# Minibinder variants against DNA polymerase III subunit chi

The target is DNA polymerase III subunit chi from Gammaproteobacteria: MNQGCFYLLPDHAGPDAPEQLACRLATDAYRQGLGVFIHTRDQAQAEALDELLWQQSPDSFVAHNLQGEGPRQGAPVVIGWQAPHQGRPLLINLAPQAPAFARRFNRLLDFVPPDEAGKQLARERFKAYRQAGVELTTAPAPSQTEDA

The starting binder, and first baseline, is: KEEESEEEEEEEEDEELFNLFIEVFEIYQELKKIASKSGEDGRILVEILELFFKLMMEFLAEHFSQ

Here is the predicted structure of the unmutated complex.
């Protein structure tokens, strides 16, 4: 069954809260032995996320690479803006539009930002996933504000 | 056809519920801000609002499960 969850971000969340939460979720999944594809809007976002993931886990070394780099099978966590060559159990979406390949993943995670424009884009992504047959839930995002 | 019409109605109901989750969360956050300005009484109110919000989210999720 294809399942997805939209995390509701609080109104005090910073502009990069989706990226920070995505890295934490990817790290948690990696530690559980799950492969992850983090879908980004473009290459610039993917490169920023690659650096952020490195910064968040300096001691726990999360094996990851940008899409199209590294070994043919890819790392357990792959970050990219195009359809992946190989399937993984978990998709984390940071792009404004729902990826057409979302059904290829067992589970997906997406975000509802606090601003009105972001909420409208999230509604459109919800509709696209629903039309693709994804079973969706909604939950408040884990609260971990920018302490540092 | 009737099959297409039923799918469109279910899709619209799912979208309306999603919008309701978003709106309930927004209202909860606004009420929480107002409550937190009220000192000790506001602290108690925030705890009540948080519990009510969790119950509402669970109720809405279960409503769709049936």
């Amino acid at each position: 069954m294809n399942q997805g969850c939209f995390y509701l971000l609080p109104d005090h969340a910073g502009p990069d809260a989706p990226e920070q939460l995505a890295c934490r979720l990817a790290t948690d999944a990696y530690r559980q032995g799950l492969g992850v594809f983090i879908h980004t809007r473009d290459q610039a976002q993917a490169e920023a996320l690659d650096e952020l993931l490195w910064q968040q886990s300096p001691d726990s070394f999360v094996a990851h690479n940008l899409q199209g780099e590294g070994p043919r099978q890819g790392a357990p966590v792959v970050i990219g803006w195009q359809a992946p060559h190989q399937g993984r159990p978990l998709l984390i979406n940071l792009a404004p539009q729902a990826p057409a390949f979302a059904r290829r993943f067992n589970r997906l995670l997406d975000f509802v930002p606090p601003d009105e424009a972001g909420k409208q884009l999230a509604r459109e992504r919800f509709k696209a996933y629903r039309q693709a047959g994804v079973e969706l839930t909604t939950a408040p995002a884990p609260s971990q504000t920018e302490d540092a | 056809k009737e099959e297409e019409s039923e799918e469109e109605e279910e899709e619209e109901e799912d979208e309306e519920l999603f919008n309701l989750f978003i709106e309930v969360f927004e209202i909860y956050q606004e009420l929480k801000k107002i409550a937190s300005k009220s000192g000790e009484d506001g602290r108690i109110l925030v705890e009540i609002l948080e519990l009510f919000f969790k119950l509402m989210m669970e109720f809405l999720a279960e409503h769709f499960s049936q």

Every structure and outcome here is a model's prediction rather than a measurement.

## Helix 1 and the target face around F126

True or false: E11K + F18M + F21E + Q29N strengthens predicted binding. Binder E11 touches target Q131; F18, target F6, V112, R123, F126 and T138; F21, target T138; and Q29, target P10 and D11.

Result: False; predicted binding is far weaker, with no reliable pose. Removing two aromatic rings probably undermines the packing.

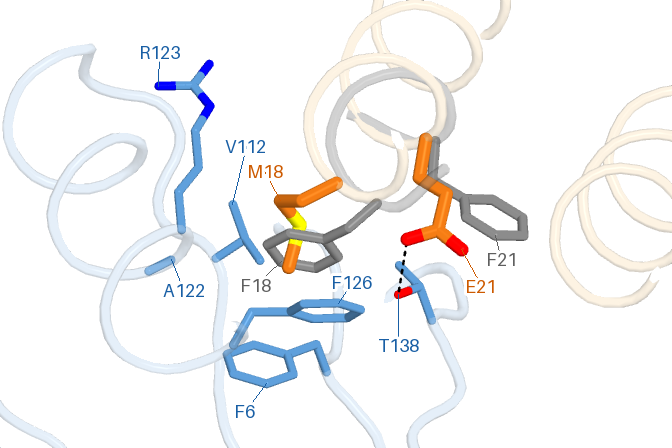
F18M and F21E near target V112, F126 and T138, with old side chains gray, new ones orange and target residues blue. The close-ups each come from a single predicted structure, whose polar contacts are dashed; the discussion ignores those that don't recur across predictions.

Is D14N + F18L + F21L predicted to bind more tightly than the baseline? Alongside the two phenylalanines, binder D14 packs against target F126 and salt-bridges target R130.

Result: No; modelled binding is much weaker and the pose uncertain. Leucine may be too small, and asparagine lacks the charge.

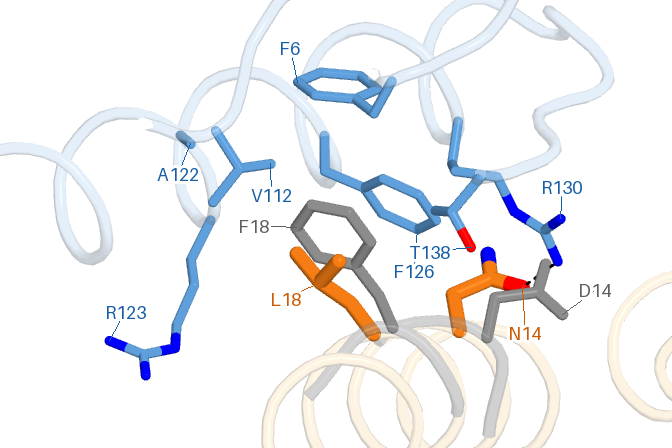
F18L and D14N near target F126 and R130.

Classify E15V + F18S + I22E as enhancing, reducing or neutral for predicted affinity. Flanking F18, binder E15 touches target F126 and K127, and I22 touches target V112 and K119.

Result: Strongly reducing in the model, without a dependable pose. Serine and glutamate likely suit this hydrophobic patch poorly.

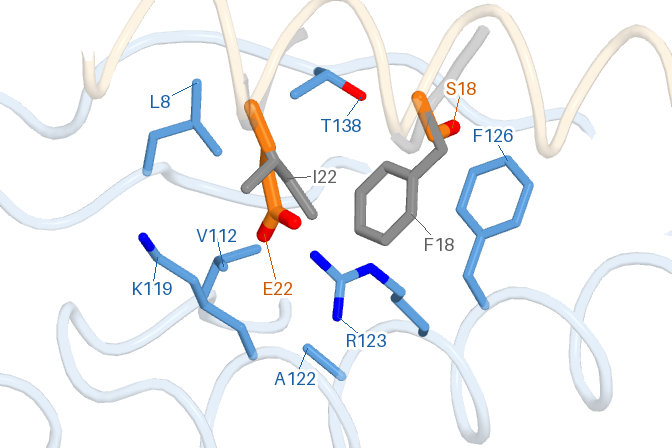
F18S and I22E, overlaid on the baseline pose, near target V112, K119 and F126.

Does E15D + N19D weaken predicted binding? Binder E15 rests against target F126 and K127, while N19 hydrogen-bonds to target R123.

Result: No, predicted binding looks unaffected, so the baseline stays. Both aspartates salt-bridge target R123, and D15 also reaches target K127. The pose shifts, however, and lost packing at binder F18 and I22 may cancel the gain.

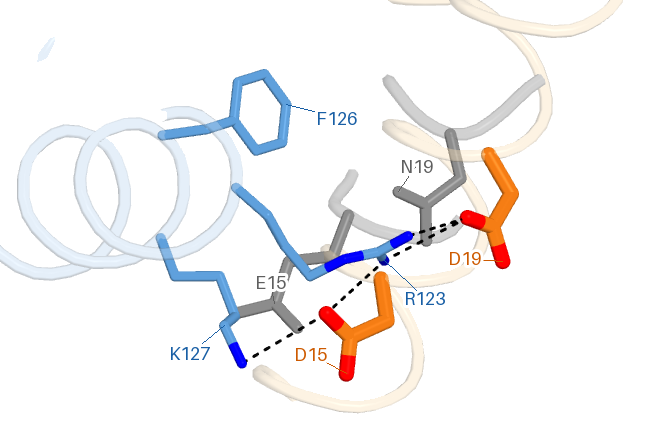
E15D and N19D near target R123 and K127.

Which direction does predicted binding move with I22R + E26Y + E30N? Binder I22 packs on target V112 and K119, E26 salt-bridges that lysine, and E30 lies near the like-charged target D11.

Result: Sharply downward, with no clear pose predicted. Losing the bridge and placing arginine beside lysine may outweigh any relief of repulsion.

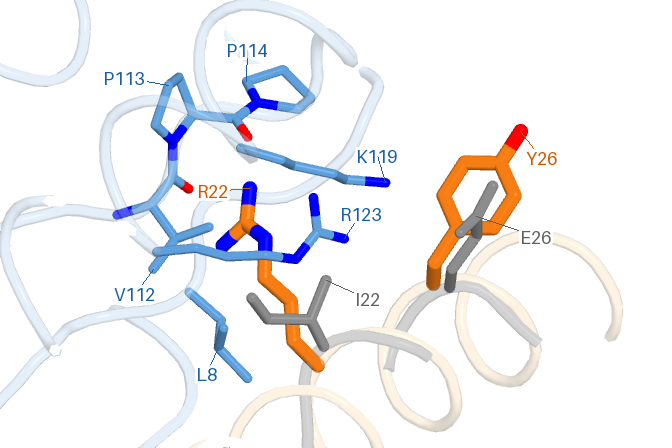
I22R and E26Y, overlaid on the baseline pose, near target V112 and K119.

True or false: E11D + F18H + F53H strengthens predicted binding. Binder E11 touches target Q131, F18 fills the patch around target F126, and F53, on helix 2, meets target P140.

Result: False; predicted binding gets weaker. The new aspartate salt-bridges target R130, and H53 keeps its proline contact. H18 still touches target F6 and F126 and hydrogen-bonds to T138, but loses V112 and R123, suggesting that a smaller, polar ring only partly replaces phenylalanine.

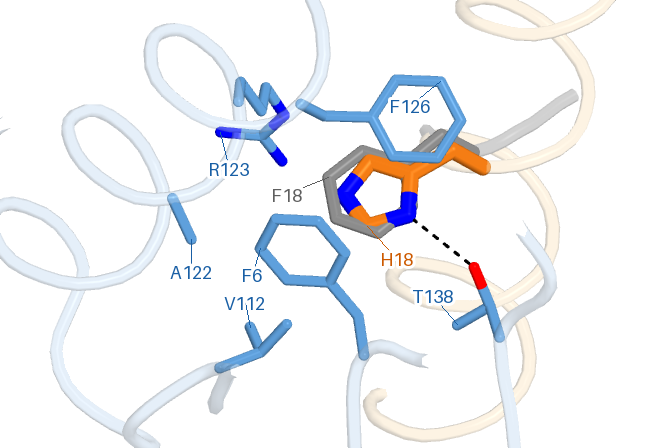
F18H near target F6, F126 and T138.

Is E11R + F18M + I22A + E26Q expected to bind more tightly? Binder E11 meets target Q131, F18 and I22 share target V112, and E26 pairs with target K119.

Result: No; expected binding is far weaker, and placement is unreliable. Thinner packing and less negative charge against a basic surface are plausible causes.

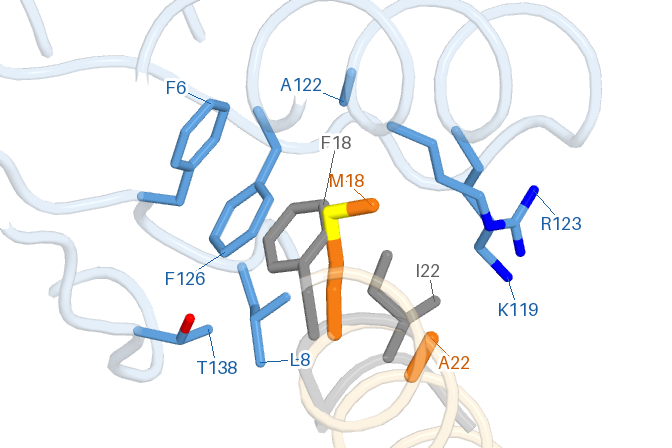
F18M and I22A, overlaid on the baseline pose, near target K119 and F126.

How would you classify the predicted effect of D14E + F18V + N19K + F25I? Binder D14, F18 and N19 engage target R130, F126 and R123 respectively, while F25 covers target L8, L9 and P10.

Result: Strongly affinity-reducing in the prediction, which offers no trustworthy pose. Two rings disappear, and target R123 may repel the lysine.

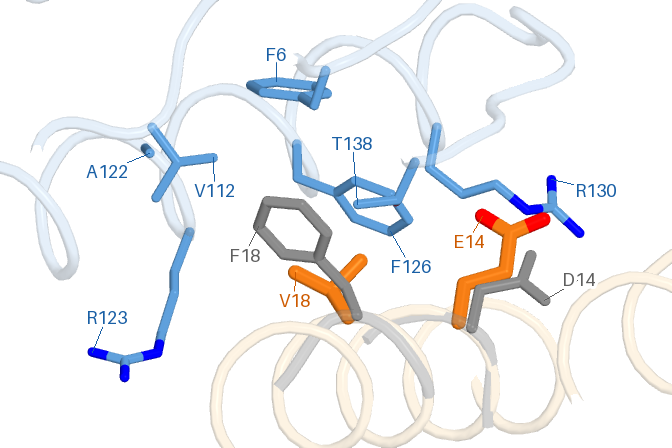
F18V and D14E, overlaid on the baseline pose, near target F126 and R130.

Does E10T + E26I + K33E weaken predicted binding? Binder E10 grazes target R130, while E26 and K33 salt-bridge target K119 and D11 respectively.

Result: Yes, greatly, and the model finds no convincing pose. The rings remain, so the two lost bridges are the likeliest explanation.

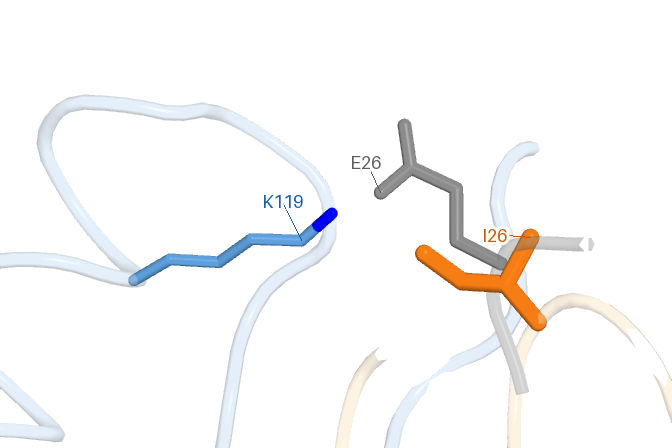
E26I near target K119.

## Helix 2 and the target's E135–P140 strand

Which way does predicted binding move with M56I + M57I + L60I + S65N? Binder M57 packs against target A139; the other three make no lasting target contact.

Result: Upward in the prediction, making this the new baseline. The pose shifts, and N65 hydrogen-bonds to target R130 and the L136 backbone while packing against E135. I57 only brushes target T137 and T138, and I56 and I60 still lack steady contacts. N65 may anchor the helix end, though its contribution is not isolated.

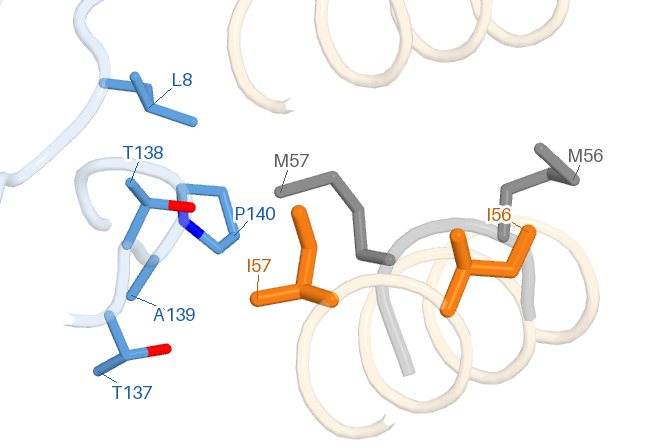
M57I and M56I near target T137, T138 and A139.

## The aromatic contacts and their charged border

True or false: E11Y + D14I + F18D + I57A strengthens predicted binding. Binder E11 now hydrogen-bonds to target Q131, D14 bridges target R130, F18 contacts target V112, A122, R123 and F126, and I57 skims the target strand.

Result: False; predicted binding falls steeply, leaving the pose unresolved. Burying aspartate in a hydrophobic patch while giving up a salt bridge is probably costly.

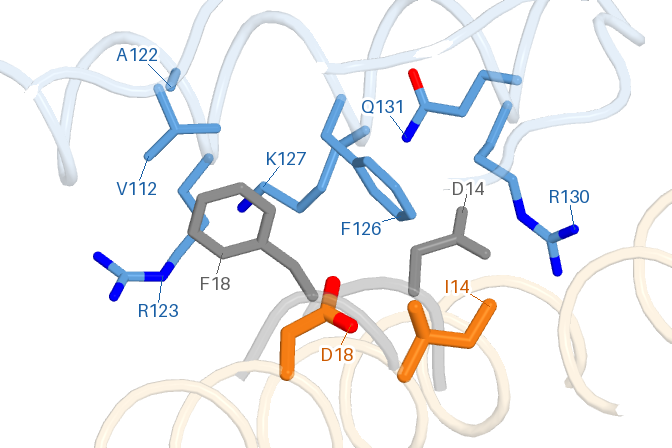
F18D and D14I, overlaid on the baseline pose, near target F126 and R130.

Is L17I + N19K + F25I + N65F predicted to bind more tightly? Binder L17 touches target F126, N19 bonds to target R123, F25 spans target L8–P10 and P140, and N65 holds target R130 and L136.

Result: No; modelled binding is far weaker, with no credible pose. Phenylalanine cannot reproduce asparagine's side-chain hydrogen bonds, and N19K + F25I may again bring repulsion and poorer packing.

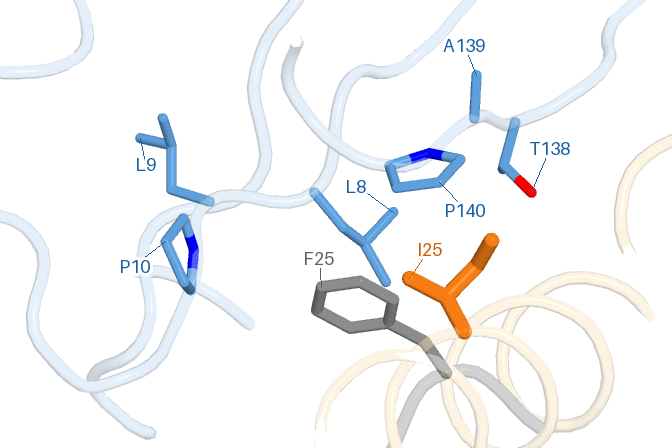
F25I near target L8, P10 and P140.

Classify L17Y + F18T + F64L by predicted affinity. Binder L17 and F18 both press on target F126, while F64 lightly touches target R130.

Result: Strongly reducing, and the predicted placement is uncertain. Threonine probably underfills the patch, and tyrosine may crowd its edge.

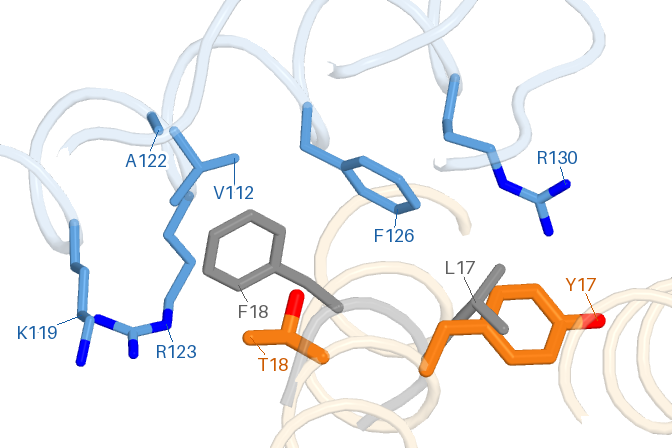
F18T and L17Y, overlaid on the baseline pose, near target R123 and F126.

Does F21L + E26L + Q29D weaken predicted binding? Binder F21 packs on target F126 and T138, E26 bridges target K119, and Q29 hydrogen-bonds to the target D11 backbone.

Result: Yes, severely, with no dependable pose predicted. Beyond losing a ring and a bridge, the variant puts aspartate near target D11, which may repel it.

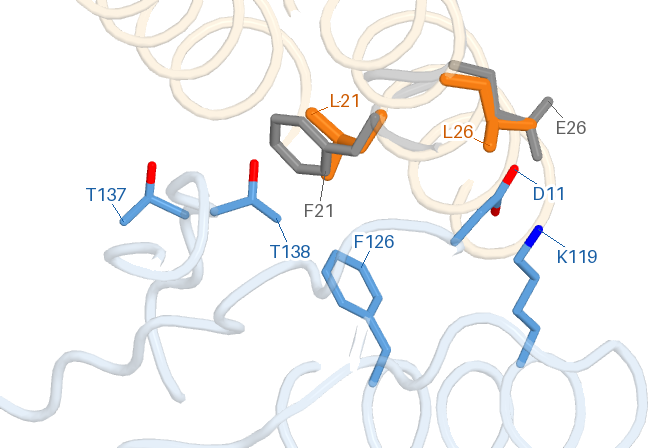
F21L and E26L near target K119, F126 and T138.

Which direction does predicted binding take with E15D + N19D + S36E? Binder E15 now packs on target R123 and bridges K127, N19 hydrogen-bonds to target R123, and S36 has no stable target contact.

Result: Upward in the model; this becomes the baseline. D15 bridges target R123 and K127, and D19 bridges R123, while E36 makes no lasting contact. The aspartate pair was neutral earlier, so the gain may depend on the altered helix 2 or an indirect effect of S36E.

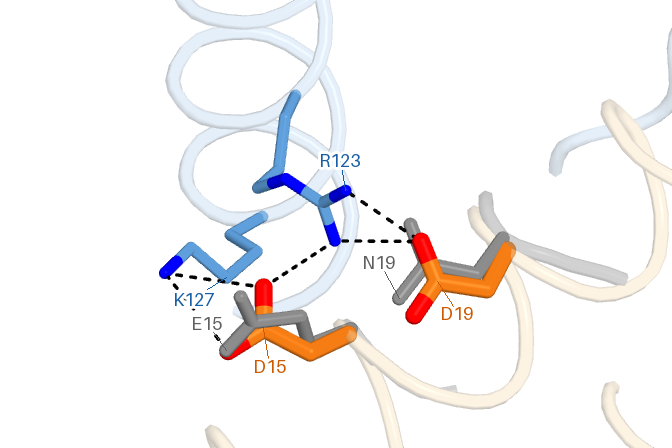
E15D and N19D near target R123 and K127.

True or false: D15R + F21W + F25W + I57V strengthens predicted binding. Binder D15 bridges target R123 and K127, F21 touches target F126 and T138, F25 covers target L8–P10 and P140, and I57 meets target T138.

Result: False; predicted binding gets weaker. W21 adds target T137, W25 loses target P10 but hydrogen-bonds to the L9 backbone, and V57 keeps its contact. R15 faces two positive target residues, the likeliest penalty.

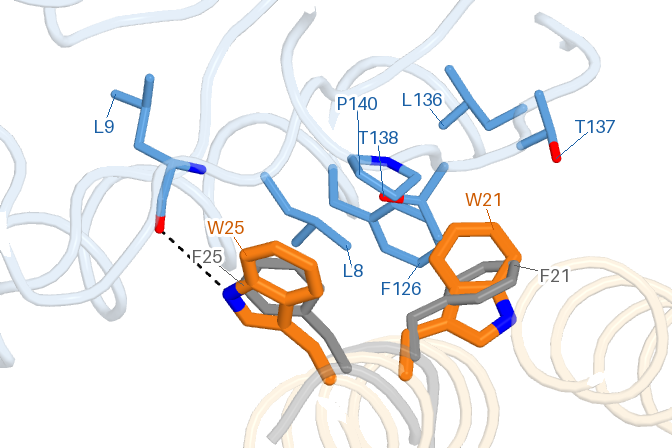
F25W and F21W near target L9, F126 and T137.

Is D14N + D15P + Q29R predicted to bind more tightly? Binder D14 and D15 bridge target R130, R123 and K127, while Q29 touches target P10 and the D11 backbone.

Result: No; predicted binding is far weaker. R29 gains a salt bridge to target D11, but N14 only grazes the target and P15 merely packs on target R123. The lost bridges probably dominate, and proline may distort the helix.

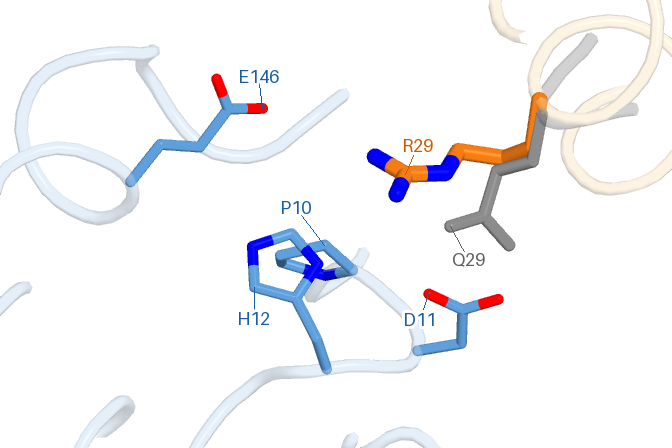
Q29R near target P10 and D11.

Classify L17M + V24A by predicted affinity. Binder L17 packs on target F126 and R130; V24 makes no persistent target contact.

Result: Affinity-enhancing in the prediction, and both mutations are kept. M17 touches the same residues, and A24 still has no steady contact. Binder F21 gains target T137, while I57 and A61 lose strand contacts. These changes do not clearly explain the improvement.

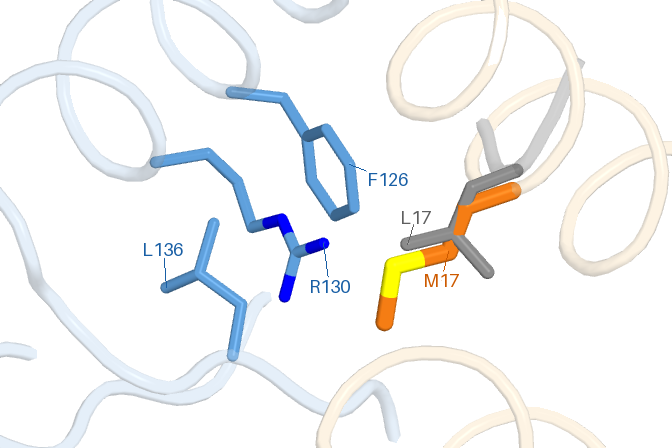
L17M near target F126 and R130.

## What the target wants from a binder

The best design carries E15D + L17M + N19D + V24A + S36E + M56I + M57I + L60I + S65N and is predicted to bind far better than the start, with a confidently modelled interface: KEEESEEEEEEEEDDEMFDLFIEAFEIYQELKKIAEKSGEDGRILVEILELFFKLIIEFIAEHFNQ

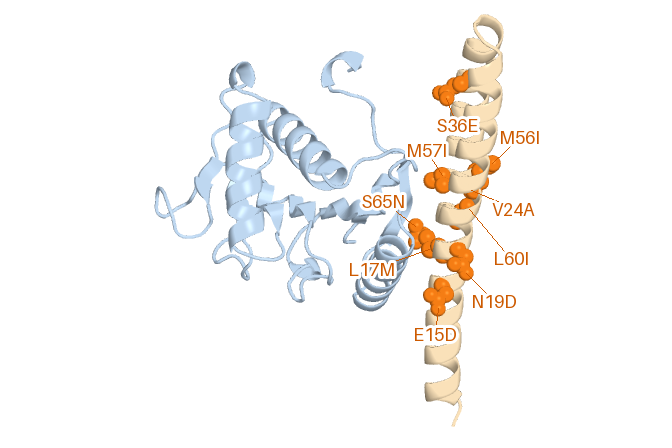
The final complex, with the target pale blue, the binder pale orange and side chains changed from the start as orange spheres.

The predictions favor phenylalanines at binder positions 18, 21 and 25, covering the target surface from F126 and V112 to L8 and P140, with methionine at 17 alongside. They favor acids at binder 14, 15, 19 and 26, facing target R130, K127, R123 and K119. Near target D11, the best design retains Q29 for a backbone hydrogen bond and K33 for a salt bridge. On helix 2, F53 packs on target P140, and N65 supplies hydrogen bonds to target R130 and L136.

The predictions disfavor shrinking the three rings, replacing I22 with a small or charged residue, removing the acid at 26, or placing positive charge at 15 or 19. Because every variant combines mutations, these preferences remain inferences about individual positions.